Mutating a minibinder against a Variovorax DUF1795 protein

The target was a DUF1795 domain-containing protein from an unclassified Variovorax.

Target sequence: MRFVFVCLLALLGACHSAPRVEARNFELNLAENWIDTEVRGEGVWSFISKEPLASLVISEHLVSVREGQIYAVAAGVVRERKKLERQVRGGRTIHFLDDSVRMNEDETSAEISYLGRIEGSDEYIHYIAYVSRFRIHGFWVSVETSDPQAASAVLATVLKGLKSKPS

Starting binder: MKNLEELKKYAKVKVLFDGSLVVFIQVGELLYPLDPDIGIEDLEETVKEAKEEYEDYKEYENQ

Backbone model:
């Protein structure tokens, strides 16, 4: 009886496993505060957190990007993403901070990064994405907080769980 | 590939995470963007280019 009871408690405890993303080219192990929304698009994973109050979206698209077009595609992704950020907030002003599009040293990939503060709210958005020869993938977070330091740390903490996969 | 119905089987419309609607030629798991300035009369050649690009992708993935 005691052994069976302990086994049942262990099974119930296993239902609280930390979430994990299995993408084609990476895996991401998330802290236990993230709750899978189970909303799926092709190559899209979505999570929410109650503490901190936040939304996380992860994407991976296998898209042909010619080597000479990597920077231009990355700039386009930023432009379209920023347009969408404004549209979904009714055109509210967003103050973008730490905004960059940067090629790596051998020009095989571009890194996108921005942090935005939504005027008139406690919302911050943080986006980091990568464009390479055959892939666009990214990590987006929206955080509701009055503390910019706490907001900027959320995605950095998430990315500590990132592991690349061998090809 | 000689008729439009066969060629249409390759074309896909996807919404990327950035919210854009983009038309792609899909070969296997790879999305090949369709230049919005090309007409449908060039679709057969674009499918051929996408298939060649897929072979490059497979080589890239195996390195």
């Amino acid at each position: 009886m005691r052994f069976v009871f302990v086994c049942l408690l262990a099974l119930l405890g296993a239902c609280h496993s930390a979430p994990r993303v299995e993408a084609r080219n990476f895996e991401l192990n998330l802290a236990e505060n993230w709750i899978d929304t189970e909303v799926r698009g092709e190559g899209v994973w979505s999570f929410i957190s109650k503490e901190p109050l936040a939304s996380l979206v992860i994407s991976e698209h296998l898209v042909s990007v010619r080597e000479g077009q990597i920077y231009a595609v990355a700039a386009g992704v930023v432009r379209e993403r920023k347009k969408l950020e404004r549209q979904v907030r009714g055109g509210r002003t967003i103050h973008f901070l730490d905004d960059s599009v940067r090629m790596n040293e051998d020009e095989t990939s571009a890194e996108i990064s921005y942090l935005g503060r939504i005027e008139g709210s406690d919302e911050y958005i943080h986006y980091i994405a990568y464009v390479s020869r055959f892939r666009i993938h990214g990590f987006w977070v929206s955080v509701e907080t009055s503390d910019p330091q706490a907001a900027s740390a959320v995605l950095a903490t998430v990315l500590k769980g990132l592991k690349s996969k061998p090809s | 590939m000689k008729n439009l119905e066969e060629l249409k089987k390759y074309a896909k419309v996807k919404v990327l995470f950035d919210g854009s609607l983009v038309v792609f030629i899909q070969v296997g798991e790879l999305l090949y963007p369709l230049d919005p300035d090309i007409g449908i009369e060039d679709l057969e050649e674009t499918v051929k280019e996408a298939k060649e690009e897929y072979e490059d992708y497979k080589e890239y993935e195996n390195q």

All structures and changes in binding described here were computed, and none was checked by experiment.

Round 1. The F24A, Y57K variant seemed, by prediction, to bind far less strongly than the starting design, which remained the current lead. Phe24, in the binder's second strand, had rested on the target's Val63, and Tyr57, in its second helix, on the target's Phe134. No reliable complex emerged, perhaps because one or both rings had provided needed nonpolar surface.

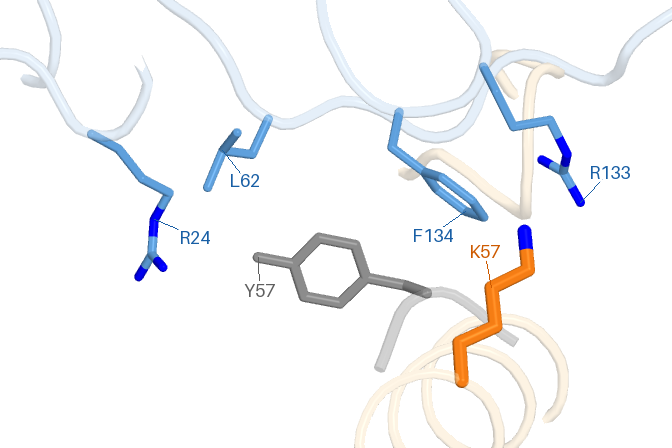
Y57K overlaid on the earlier pose near target Arg24, Leu62, Arg133 and Phe134, with the old side chain gray, the new one orange and target residues blue. Dashes in these pictures mark polar contacts in a single prediction; the text counts only contacts that most of the models share.

Round 2. Predicted binding under K14P and E53S was impaired. The binder's loop residue Lys14 had formed a salt bridge with target Glu42. Its helical Glu53 had bridged to target Arg133, hydrogen-bonded to Ser64 and touched Phe134. Neither replacement carried a charge to sustain those bridges, and the variant's placement was uncertain.

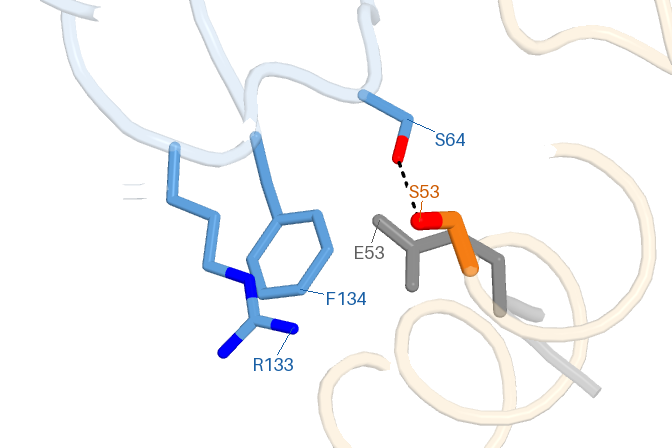
E53S beside target Ser64, Arg133 and Phe134.

Round 3. L16M and Y60N were evaluated together, and this binder was predicted to bind much more weakly than the current lead. Binder Leu16, in a loop, had lain against target His61, and Tyr60, in the second helix, against target Phe134. Without a dependable model of the complex, the effects of flexible methionine and small, polar asparagine could not be separated.

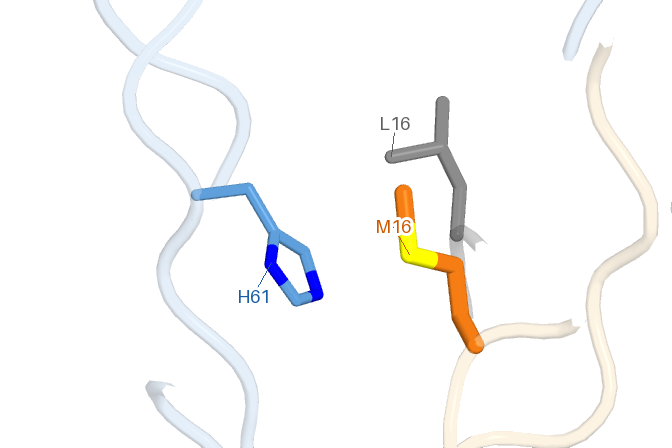
L16M beside target His61.

Round 4. With S20V and I38F, the binder's engagement with the target was expected to be enhanced, and this variant became the current lead. Neither loop position had made a lasting contact. Val20 now leaned on the target's helical Glu80, while Phe38 stayed unengaged and binder Asp18 lost its packing against target Arg81. Valine's added nonpolar surface was a plausible contributor, though it was not tested alone.

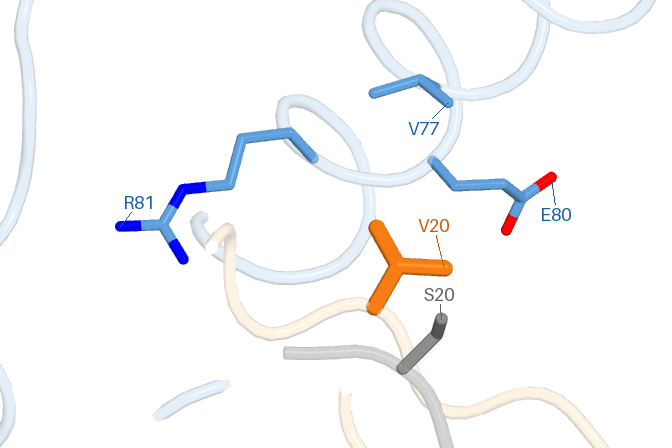
S20V near target Val77, Glu80 and Arg81.

Round 5. Relative to the current lead, Y60E was predicted to bind far worse. The binder's Tyr60 had covered target Phe134, and with glutamate there the complex could not be modelled with confidence. This single mutation suggested that the ring, or the absence of a negative charge, mattered in this particular sequence.

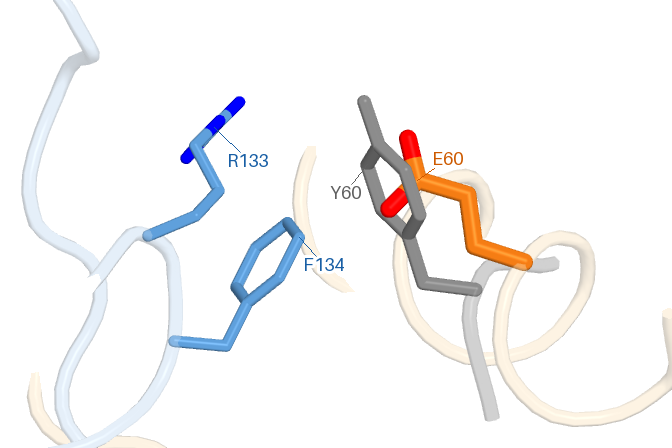
Y60E overlaid on the earlier pose near target Arg133 and Phe134.

Round 6. In predicted binding, A11L, D56E and E59K made the binder superior to the current lead, which it replaced. Binder positions 11, in the first strand, and 59, in the second helix, had no steady contact before or after. Helical Asp56 had grazed target Arg133 and Phe134, whereas Glu56 grazed only Phe134. Binder Asp18 gained a salt bridge to target Arg81, and binder Phe17 lost a backbone hydrogen bond to target His61. These shifts did not clearly explain the gain.

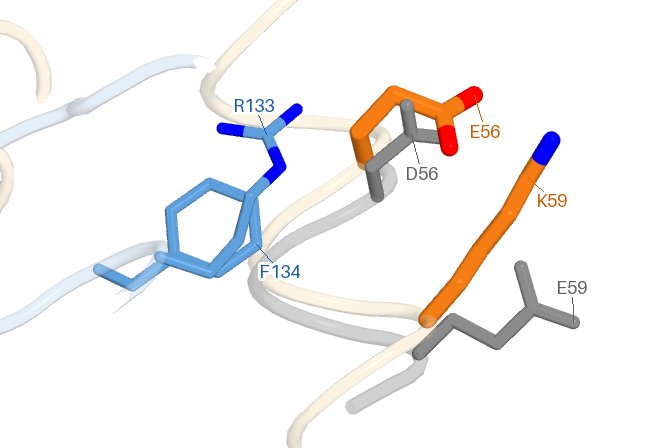
D56E and E59K with target Arg133 and Phe134.

Round 7. The L30Y, L31F variant appeared in the predictions to bind far less strongly than the current lead. In the binder's third strand, Leu30 had nestled against target Leu62, Val63, Ser64 and Phe134. Binder Leu31 had touched target Val63 and paired its backbone with Leu62 and Ser64. No trustworthy arrangement was found, possibly because bulkier rings crowded this close pairing.

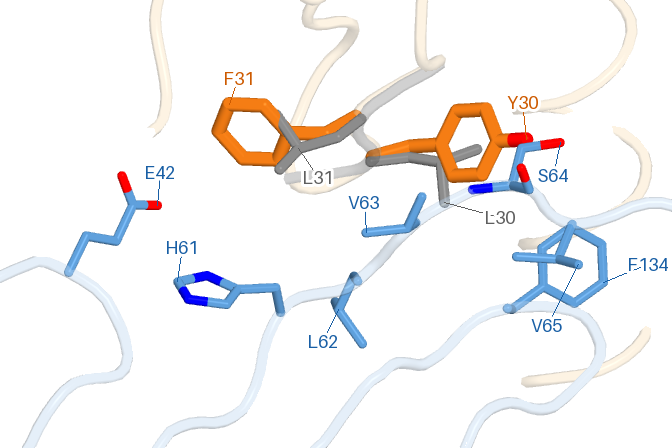
L30Y and L31F overlaid on the earlier pose near target Leu62, Val63, Ser64 and Phe134.

Round 8. Computed binding under K2I, F17D and Y57V was severely impaired, and no convincing complex formed. Lys2, near the binder's N-terminus, had made no regular contact. Its loop residue Phe17 had sat against target Val57, Tyr127 and Trp140, and its Tyr57 against target Phe134. A charged aspartate probably suited that largely nonpolar site poorly, although losing the tyrosine could also have counted.

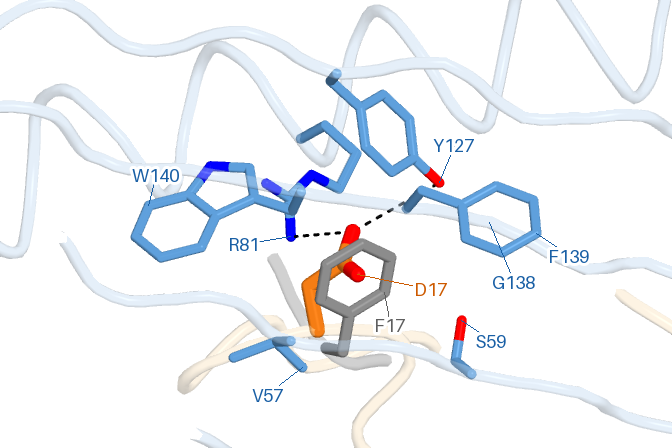
F17D near target Val57, Tyr127 and Trp140.

Round 9. L31F and E53T were evaluated, and the predicted binding was much weaker than the current lead's. Binder Leu31 had paired with the target's backbone at Leu62 and Ser64, and binder Glu53 had held target Ser64 and Arg133. The binder's position was left unresolved. Crowding by phenylalanine would fit round 7, and loss of the acid would fit round 2.

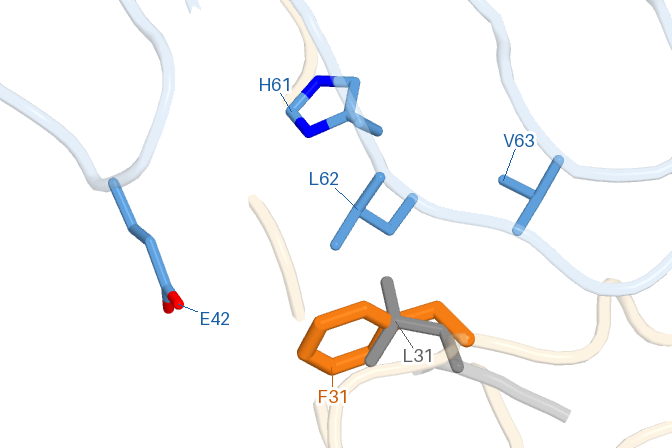
L31F near target His61, Leu62 and Val63.

Round 10. When the binder took on D18W and E56L, its predicted engagement was greatly impaired. Its loop residue Asp18 had touched target Trp140 and formed a salt bridge with Arg81, while its Glu56 had only brushed target Phe134. No reliable fit emerged. Replacing a small, well-engaged acid with tryptophan seemed the likelier cause.

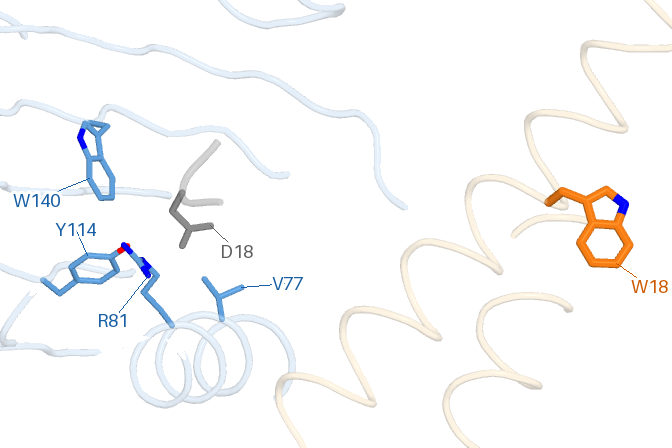
D18W overlaid on the earlier pose near target Val77, Arg81, Tyr114 and Trp140.

Round 11. Relative to the current lead, V22N was predicted to bind better, and it was carried forward. This binder loop position had no stable target contact in either form. Nearby, binder Phe17 regained its backbone hydrogen bond to target His61 and exchanged packing on Tyr127 for Arg81. Binder Asp18 traded its bridge with target Arg81 for a hydrogen bond to Ser59. Asparagine may have acted indirectly, by reshaping the loop.

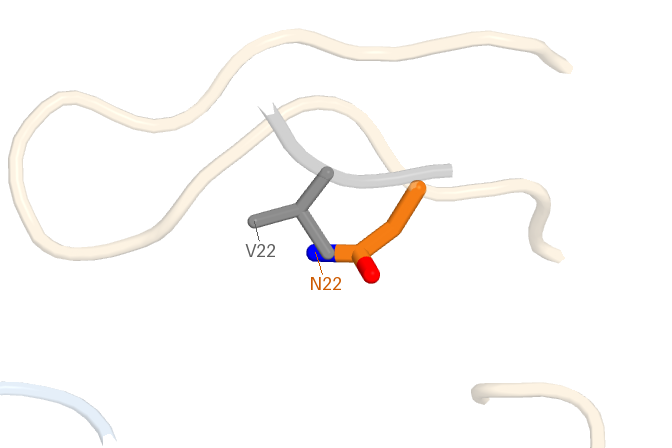
V22N, with no target residue close enough to be drawn.

Round 12. As modelled, L16I and E29D made the binder inferior to the current lead. Binder Ile16 still touched target His61. The shorter Asp29, in a binder loop, kept the salt bridge to target Arg24 and the contact with Leu62, but no longer packed against the arginine. Binder Phe17 moved from target Val57 and Ser59 to Val77 and Ile136, losing its hydrogen bond to His61. Even conservative mutations apparently disturbed the fit.

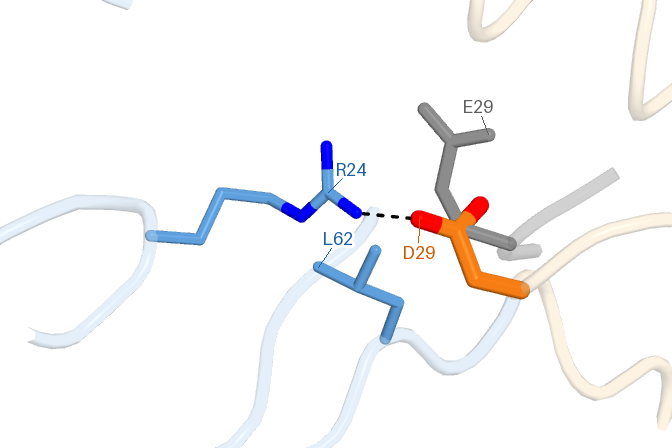
E29D beside target Arg24 and Leu62.

Round 13. The L16F, D18L, V20I variant was computed to bind far less strongly than the current lead. In this binder loop, Phe16 reached target Val63 as well as His61, and Ile20 stayed on target Glu80. Leu18 contacted target Arg81 but gave up aspartate's hydrogen bonds to Ser59 and Tyr127. Binder Phe17 lost its backbone bonds to target His61 and Arg81. Extra nonpolar bulk seemed a poor substitute for these polar links.

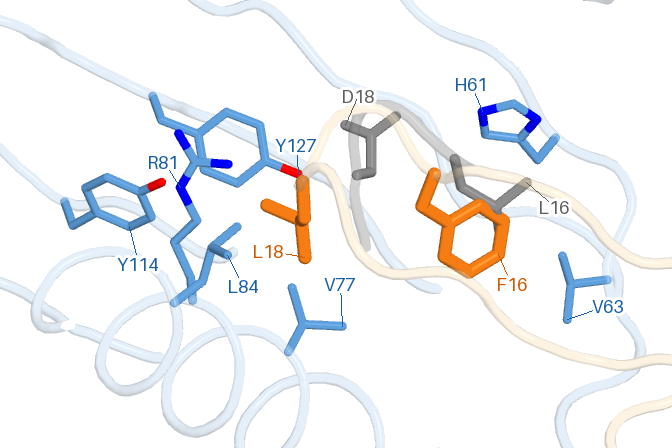
D18L and L16F, with the old binder overlaid on the new pose, near target His61, Val63, Arg81 and Tyr127.

Round 14. Predicted binding under L16V, E53Q and E61K was sharply impaired. Binder Val16 fell away from target His61, and Phe17 again lost its backbone bonds. Neutral Gln53 hydrogen-bonded to target Ser64 and Arg133, while the salt bridge passed to binder Glu56. In the same helix, Lys61 lost glutamate's faint contacts with target Arg24, Asn25 and Ser167. Any of these losses could have contributed.

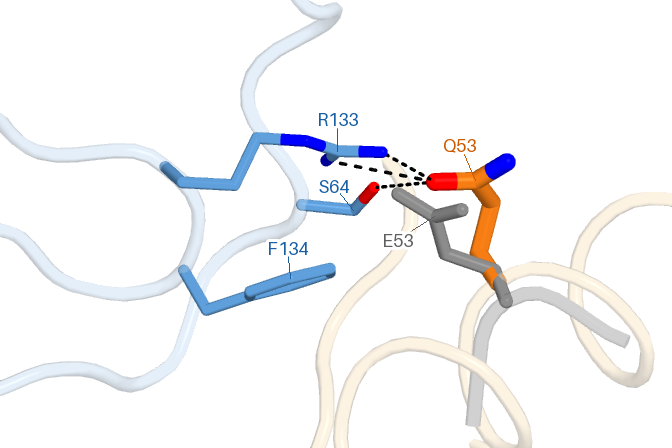
E53Q beside target Ser64, Arg133 and Phe134.

Round 15. E29H, Y60G and E61K were evaluated, and this binder was expected to bind much more weakly than the current lead. Binder Glu29 had bridged to target Arg24, with Glu61 nearby, and binder Tyr60 had rested on target Arg133 and Phe134. The complex was left uncertain. Removing acids near an arginine was probably unfavorable, and glycine may have loosened the helix.

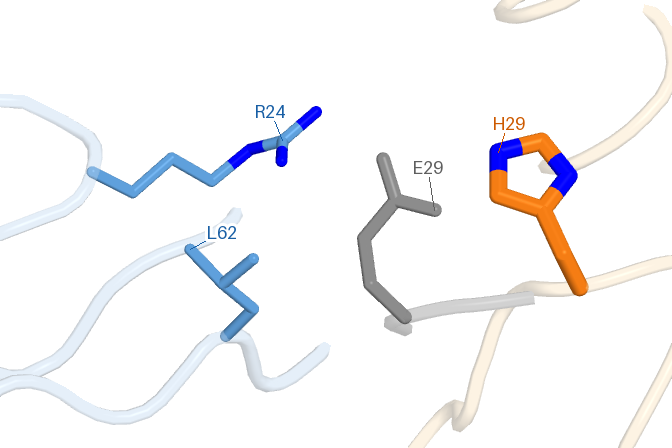
E29H overlaid on the earlier pose near target Arg24 and Leu62.

Round 16. With G39K and Y60E, the binder's predicted engagement was enhanced, and the variant became the current lead. Binder loop position 39 made no steady contact before or after. Glu60 still lay against target Phe134 but no longer against Arg133, and binder Glu53 lost its packing on target Ser64 and Phe134. The contacts did not explain the gain. The contrast with round 5 suggested that Y60E depended on its context, whether G39K or the mutations adopted in between.

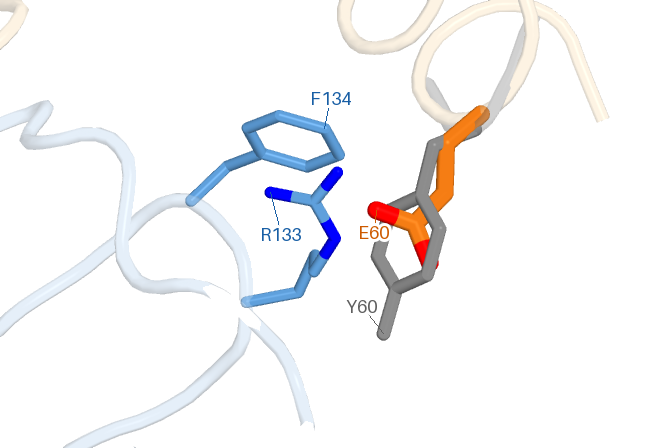
Y60E beside target Arg133 and Phe134.

The best design overall came from round 16 and carried A11L, S20V, V22N, I38F, G39K, D56E, E59K and Y60E. It was predicted to bind far better than the starting design, with a confidently modelled interface.

Final binder: MKNLEELKKYLKVKVLFDGVLNVFIQVGELLYPLDPDFKIEDLEETVKEAKEEYEEYKKEENQ

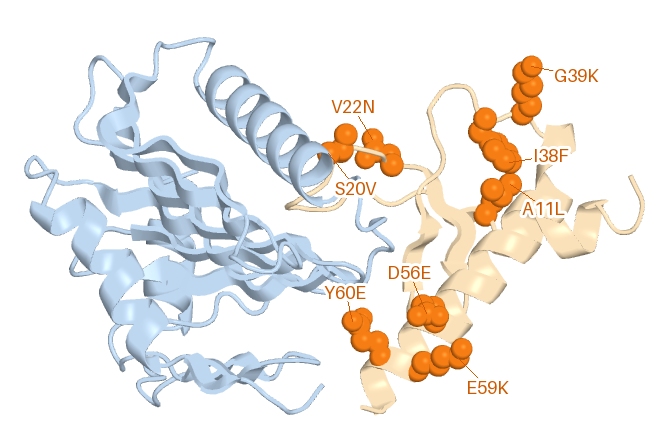
The final complex, with the target pale blue, the binder pale orange and side chains that differ from the start as orange spheres.

The predictions favored leucines at binder positions 30 and 31, with the backbone paired to target Leu62 and Ser64. In the binder's loop, they favored Leu16 on target His61, aromatic Phe17 against Val57 and Trp140, and a small acid at position 18 hydrogen-bonding to Ser59 and Tyr127. Nonpolar Val20 finished against target Gly76 and Val77.

Complementary charges surrounded these contacts: binder Lys14 met target Glu42, binder Glu29 and Glu61 met target Arg24, and binder Glu53 met target Arg133. Target Phe134 was covered by binder Leu30, Glu56, Tyr57 and Glu60, with position 60 accepting tyrosine or, in the final context, glutamate.

The predictions disfavored variants with rings at binder positions 30 and 31, large nonpolar residues at 18, replacements of Leu16, or loss of those paired charges or the rings at 17, 24 and 57. These changes all came in combinations, so their individual costs remained uncertain.